The target is a helix-hairpin-helix DNA-binding motif class 1 domain-containing protein from Gammaproteobacteria.

Target sequence: MFKHIVMAVALMFAAFTAQAADTIDINQADEQVLASELVGIGPTKAKAIVKHREEHGPFRNADELTEVSGIGEKTVEKIRDKLSFSDESK

Starting nanobody, numbered sequentially along the chain: EVQLQASGGGLVQAGGSLRLSCAASRSLFDFLSMGWYRQAPGKQRELVASIRRSGSTDYPDSVKGRFAISRDNAENTVYLQMNSLKPEDTAVYYCNTIDRRGRAFWGQGTQVTVSS

The predicted pose of the binder on its target:
């Protein structure tokens, strides 16, 4: 019974495919991932992001990234849809 | 490479309960954390529960005491037990996992509708 329910649910999920793009968790990603995955974020800005979250706690939303030196609204708008925000920074 | 399948949503009356499941295609020990998020129409996606590899959990005040995240490492499945449901809990619920590099992988949503 449980197997058949799972199989039926799996077939229905074929019509609701997950969005292709995964995200980068701004609070958990290491410097190398930030620099390689986020347009407009190079090694210097990636280091500044990590330092900011260590000192001030996790980012709650994309707009808070503008508090990091060298990151303005234009950069935030480019990457906003690529970000997610866990509740704990690393 | 990482596939997540969320299920268990549905229609329930206020005060009722639902249990959501999220089956992962890989061992849960491969991830730093797993979480449940929800998104209501016109709102941004918000975290409602997280569980770390250590087993420690976190919840926002809006669901604390009503929702409980848990996992079954043998079945590579994460659960969300939702009790005392309210109409404001109506949303599409998504599970995610975060790998050791901070990349997040998402399942498709499952609709939860709480009628008054």
């Amino acid at each position: 019974m449980f197997k058949h329910i799972v199989m039926a649910v799996a077939l229905m999920f074929a019509a609701f495919t997950a969005q292709a793009a995964d995200t980068i968790d701004i609070n958990q990603a290491d410097e190398q991932v930030l620099a390689s995955e986020l347009v407009g974020i190079g090694p210097t800005k990636a280091k500044a992001i990590v330092k900011h979250r260590e000192e001030h706690g996790p980012f709650r939303n994309a707009d808070e990234l503008t508090e990091v030196s060298g990151i303005g609204e234009k950069t935030v708008e480019k990457i906003r849809d690529k970000l997610s925000f866990s509740d704990e920074s690393k | 490479e990482v596939q997540l399948q969320a299920s268990g949503g549905g229609l329930v009356q206020a005060g009722g309960s639902l249990r959501l499941s999220c089956a992962a295609s890989r061992s849960l020990f491969d991830f730093l954390s797993m979480g449940w998020y929800r998104q209501a129409p016109g709102k941004q996606r918000e975290l409602v529960a997280s569980i770390r590899r250590s087993g420690s959990t976190d919840y926002p005040d809006s669901v604390k005491g009503r929702f409980a995240i848990s996992r079954d490492n043998a079945e590579n499945t994460v659960y969300l037990q939702m009790n005392s449901l309210k109409p404001e809990d109506t949303a599409v619920y998504y599970c995610n996992t975060i790998d050791r590099r901070g990349r997040a992988f998402w399942g498709q949503g499952t609709q939860v509708t709480v009628s008054s």

Nothing here was measured, and all structures and effects on binding are computed predictions.

## Trial 1: R100E, F105K

In the binder's CDR3, R100 had a backbone hydrogen bond to target K90, and F105 only grazed target D22. With R100E and F105K, computed binding went up, and this became the working design. K105 lay against D22 and formed a salt bridge, while E100 held no steady contact in this structure. The new charge pair is a plausible explanation, though the edits were not separated.

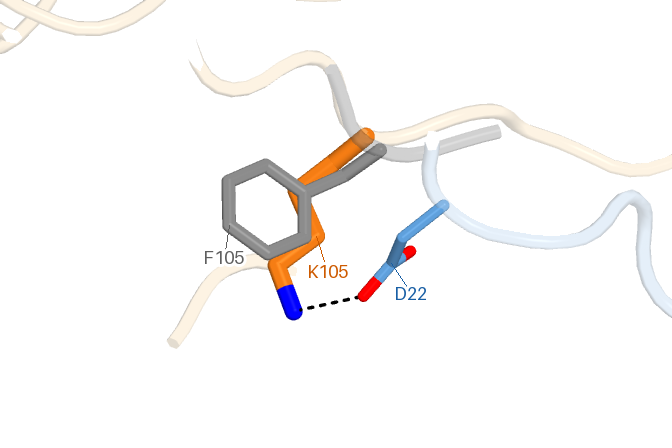
F105K beside target D22, with the old side chain gray, the new one orange and target residues blue. Only one of the repeated predictions is pictured each time, with dashes for its possible hydrogen bonds; some don't hold up in repeat predictions, and the text doesn't count them.

## Trial 2: R52N, I98T, R101H

R52 in CDR2 formed a salt bridge with target E88, and I98 in CDR3 rested against target D25 and Q28. R101 bound target D30 through both backbone and charge, touched V33 and hydrogen-bonded to Q32. Predicted affinity decreased sharply, and no reliable pose emerged. Losing both arginines probably cost their salt bridges, and threonine offers less nonpolar surface than isoleucine.

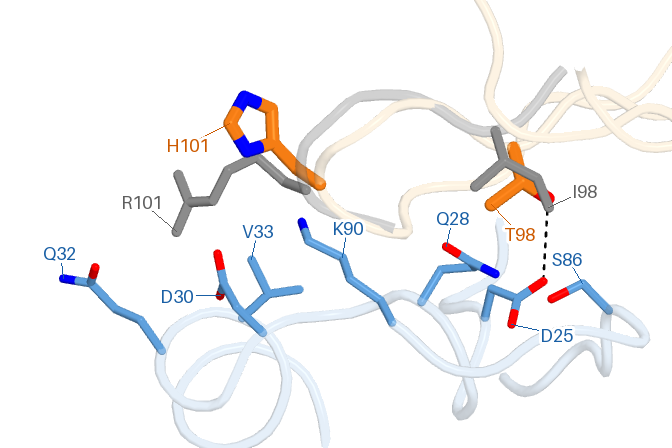
R101H and I98T near target D25, Q28, D30 and V33.

## Trial 3: F29S, K105F

F29 in CDR1 had no steady target contact, while K105 paired with target D22. The combination was predicted to be deleterious. S29 made no steady contact either, and F105 still touched D22 but without a salt bridge. Binder W106 gained a contact with target A21. This supports a positive charge at 105, although F29S could have acted through loop shape.

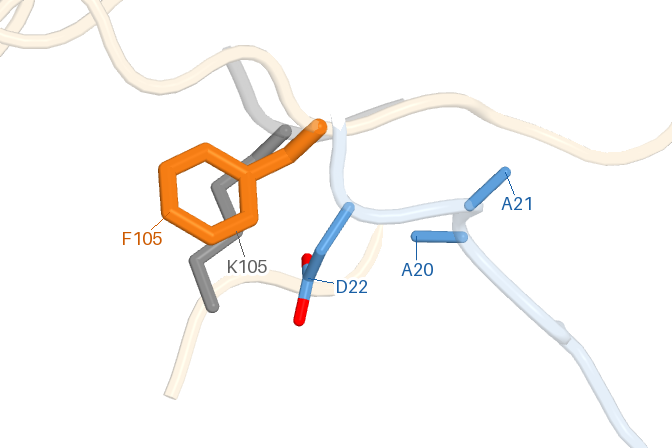
K105F near target A20, A21 and D22.

## Trial 4: R101H, R103S

Both CDR3 arginines touched target V33, and they formed salt bridges with the target, R101 to D30 and R103 to E37. Computed binding went down steeply, leaving the nanobody's placement uncertain. Shorter, largely uncharged side chains probably served this acidic patch poorly.

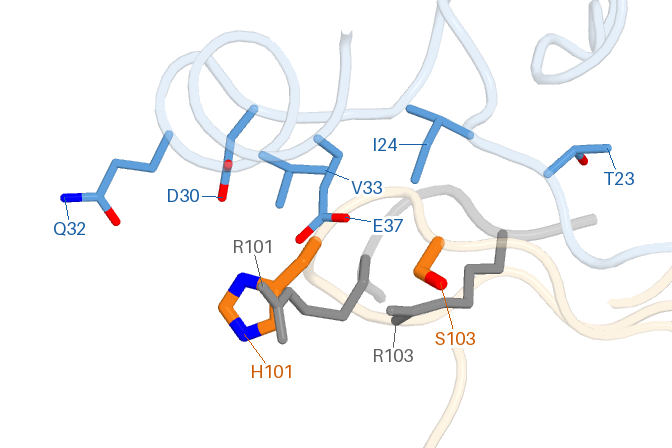
R101H and R103S near target D30, V33 and E37.

## Trial 5: S50R, D58G, G102D

In CDR2, S50 brushed target D87, and D58 sat near the like charges of target D87 and E88. G102 in CDR3 shared a backbone hydrogen bond with target D25. The set was predicted to be severely damaging and gave no dependable complex. The CDR2 edits look electrostatically reasonable, but a side chain at 102 may crowd the backbone pairing, and aspartate might also repel D25.

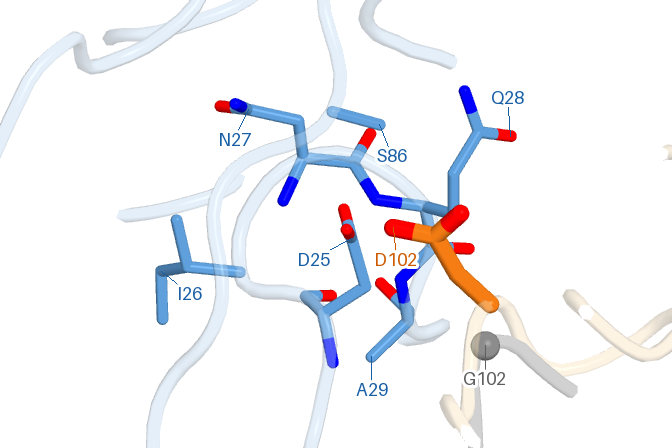
G102D near target D25, Q28 and A29, with the variant laid onto the earlier pose.

## Trial 6: L32D, R103H, A104S

L32 in CDR1 had only a glancing contact with target Q28. R103 touched target V33 and paired with E37, and A104 hydrogen-bonded to target T23, backbone to backbone. Predicted affinity increased, making this the working design.

D32 formed a salt bridge with target K90. H103 lay against V33 and E37, with a hydrogen bond to E37 replacing the salt bridge, and S104 kept the backbone bond. Binder R101 lost its bond to target Q32, and binder E1 came near the like charge of target D22. The K90 pairing may have outweighed these costs, but no edit was isolated.

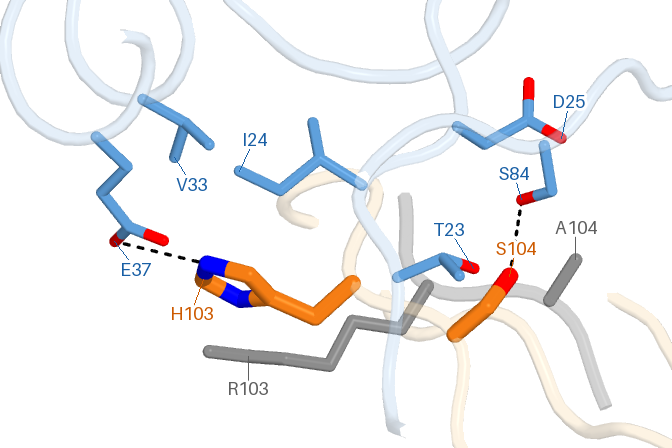
R103H and A104S near target T23, V33 and E37.

## Trial 7: R101L, S104N

R101 engaged target D30 and V33, and the backbone of S104 bonded to target T23. These edits were predicted to be strongly deleterious, with no credible binding pose. Leucine cannot supply the charge that suited D30, and asparagine may be too bulky beside T23.

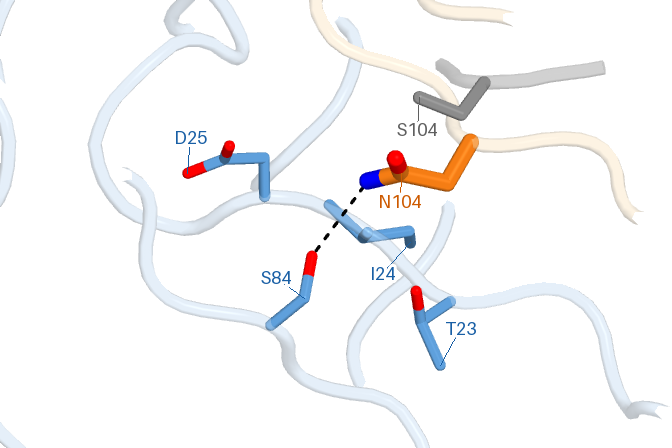
S104N near target T23, I24, D25 and S84.

## Trial 8: I98T, G102Q, K105N

I98 touched target D25 and Q28, G102 paired with the D25 backbone, and K105 bridged to target D22. Computed binding went far down, and the complex could not be placed with confidence. Reduced packing, crowding at 102 and the lost charge could each have contributed.

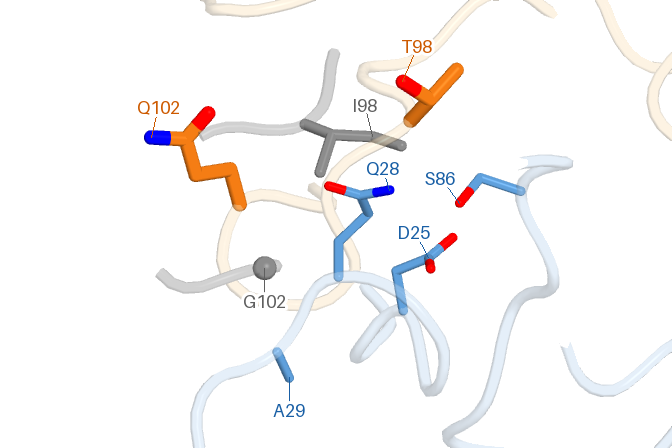
G102Q and I98T near target D25, Q28 and A29, with the variant laid onto the earlier pose.

## Trial 9: R52S, D99L, R101Y

R52 and R101 formed salt bridges with target E88 and D30, respectively, while D99 in CDR3 skimmed target K90. A large decrease in predicted affinity followed, without a trustworthy pose. As in trial 2, neither replacement for arginine could be expected to keep its salt bridge.

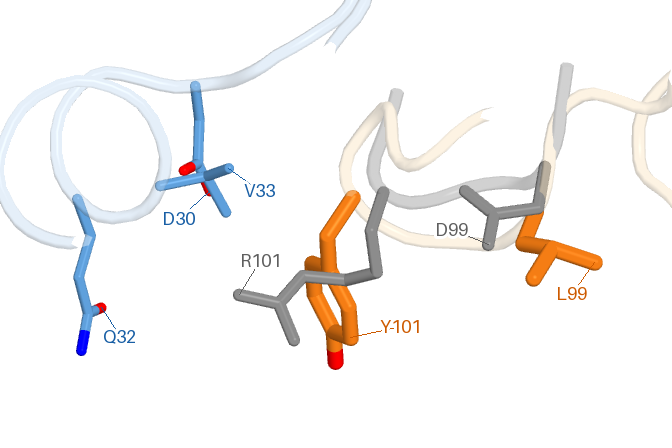
R101Y and D99L near target D30, Q32 and V33.

## Trial 10: S50F, G102P, S104T

S50 now hydrogen-bonded to target D87, while G102 and S104 paired with the target backbone at D25 and T23. The edits were predicted to be highly damaging, and the binding mode was unresolved. Phenylalanine lacks serine's hydroxyl, proline restricts the backbone and has no amide hydrogen, and threonine adds a branch, so all were possible causes.

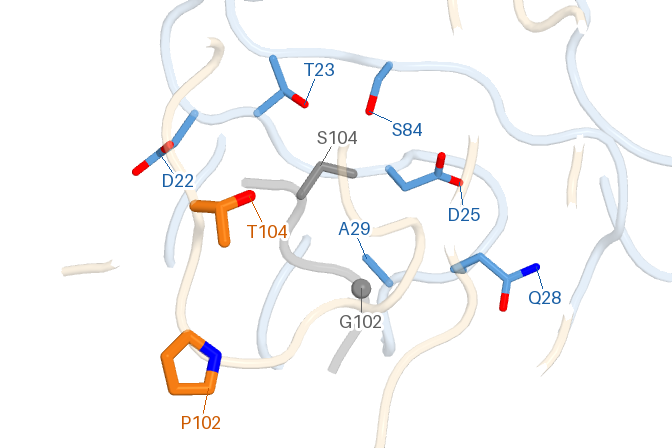
G102P and S104T near target T23 and D25, with the variant laid onto the earlier pose.

## Trial 11: D32E, S104D, K105R

D32 and K105 formed salt bridges with target K90 and D22, and S104 held the backbone of target T23. Computed binding went down heavily, and no convincing pose remained. Aspartate at 104 would bring negative charge near target D22 and D25, although the longer side chains at 32 and 105 may also have fitted poorly.

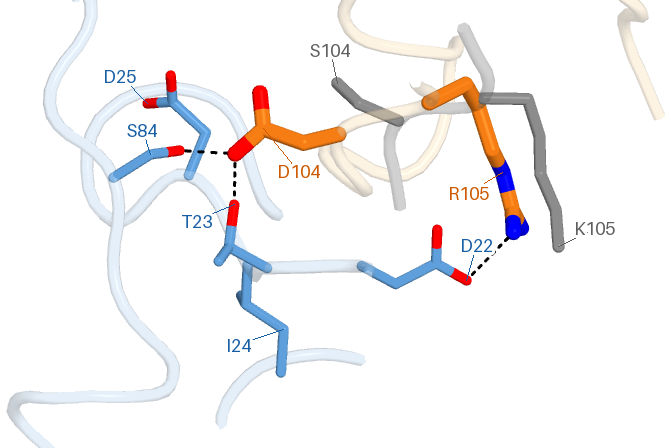
S104D and K105R near target D22, T23 and D25.

## Trial 12: I98L, R101V, K105R

I98 lay against target D25 and Q28, R101 engaged target D30 and V33, and K105 paired with target D22. Predicted affinity decreased greatly. L98 kept isoleucine's contacts, but V101 only brushed target Q28, A29, D30 and V33, losing both the backbone bond and the salt bridge. R105 touched D22 without a salt bridge, and binder H103 lost contact with V33. These losses likely explain the drop and suggest that charge alone is insufficient at 105.

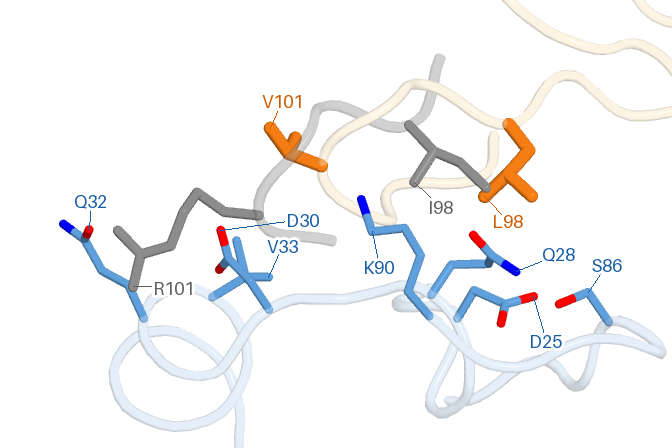
R101V and I98L near target D25, Q28, D30 and V33.

## Trial 13: D58Y, E100D, S104E

D58 sat near target D87 and E88. In the working design, E100 had a backbone hydrogen bond to target K90, and S104 one to target T23. Computed binding went down, and the nanobody adopted a different pose. Y58 met target V33, D100 grazed target K47 and K51, and E104 touched target P43. Glutamate at 104 may have disfavored the original site, but the shift prevents judging the edits individually.

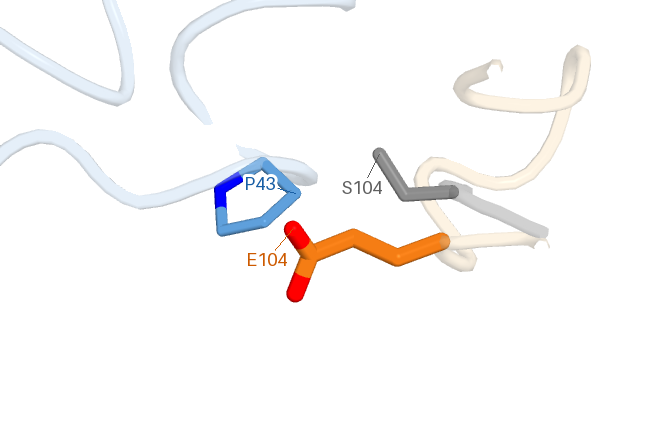
S104E beside target P43, with the old binder laid onto the new pose.

## Trial 14: G102P, K105T

G102 bonded to the backbone of target D25, and K105 formed the salt bridge with target D22. This pair was predicted to be very deleterious and yielded no reliable placement. Proline probably distorted the backbone pairing, while threonine removed the charge facing D22.

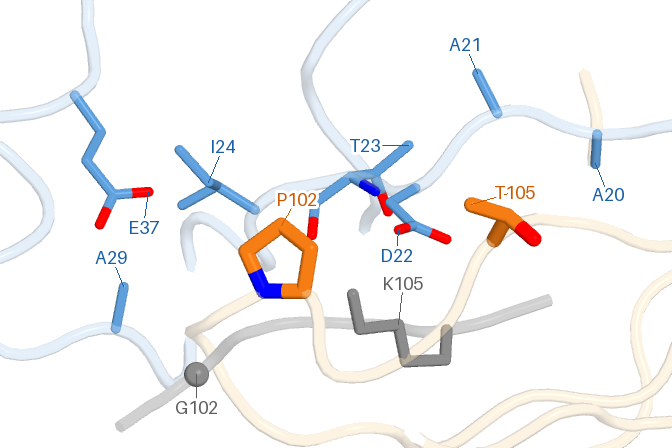
G102P and K105T near target D22, T23 and A29, with the variant laid onto the earlier pose.

## Trial 15: R52S, G102Q

R52 paired with target E88, and G102 with the backbone of target D25. Predicted affinity decreased drastically, and the pose was left in doubt. Serine cannot replace the salt bridge, and glutamine may not fit where glycine did.

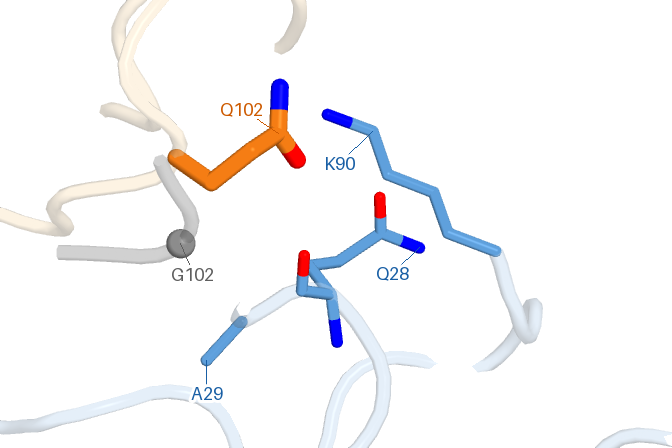
G102Q near target Q28, A29 and K90, with the variant laid onto the earlier pose.

## Trial 16: D99E, S104E, K105D

D99 lightly touched target K90, S104 bonded to target T23, and K105 paired with target D22. The combination was predicted to be severely damaging, with no well-defined complex. Acids at 104 and 105 would face an already acidic stretch, probably turning attraction into repulsion.

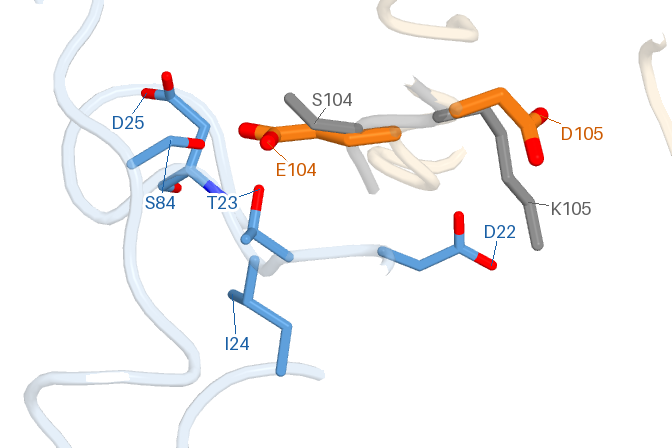
S104E and K105D near target D22, T23 and D25, with the variant laid onto the earlier pose.

## What the target wants

The best design came from trial 6 and carried L32D, R100E, R103H, A104S and F105K. Its modelled interface was confident, and its predicted affinity was far above that of the starting nanobody.

Final sequence: EVQLQASGGGLVQAGGSLRLSCAASRSLFDFDSMGWYRQAPGKQRELVASIRRSGSTDYPDSVKGRFAISRDNAENTVYLQMNSLKPEDTAVYYCNTIDERGHSKWGQGTQVTVSS

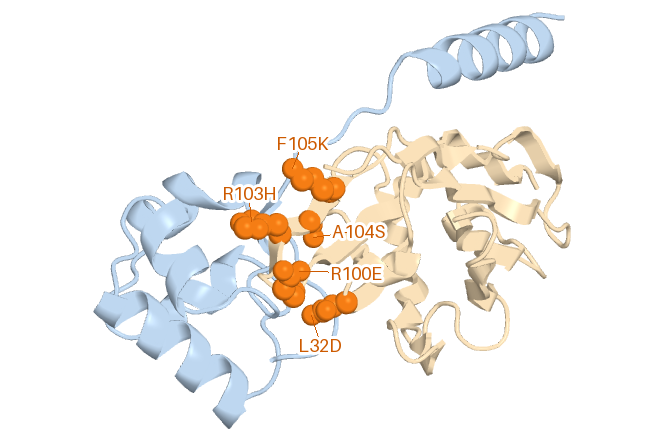
The final complex, with the target pale blue, the binder pale orange and side chains that differ from the start as orange spheres.

The predictions favor a CDR3 that pairs its backbone with the target's T23 to D25 strand and with D30. That seems to call for glycine at binder position 102 and a small residue, serine or alanine, at 104. Around this core, they favor binder R101 facing target D30, K105 facing D22, R52 facing E88 and D32 facing K90. Binder H103 suited target V33 and E37, I98 covered D25 and Q28, and S50 hydrogen-bonded to D87. Framework W106 added contacts around target T23 and S84.

The predictions argue against replacing R101 or R52, putting a side chain at 102, placing bulk or negative charge at 104, or exchanging K105, even for arginine. Because every trial combined edits, these preferences are inferences from recurring patterns.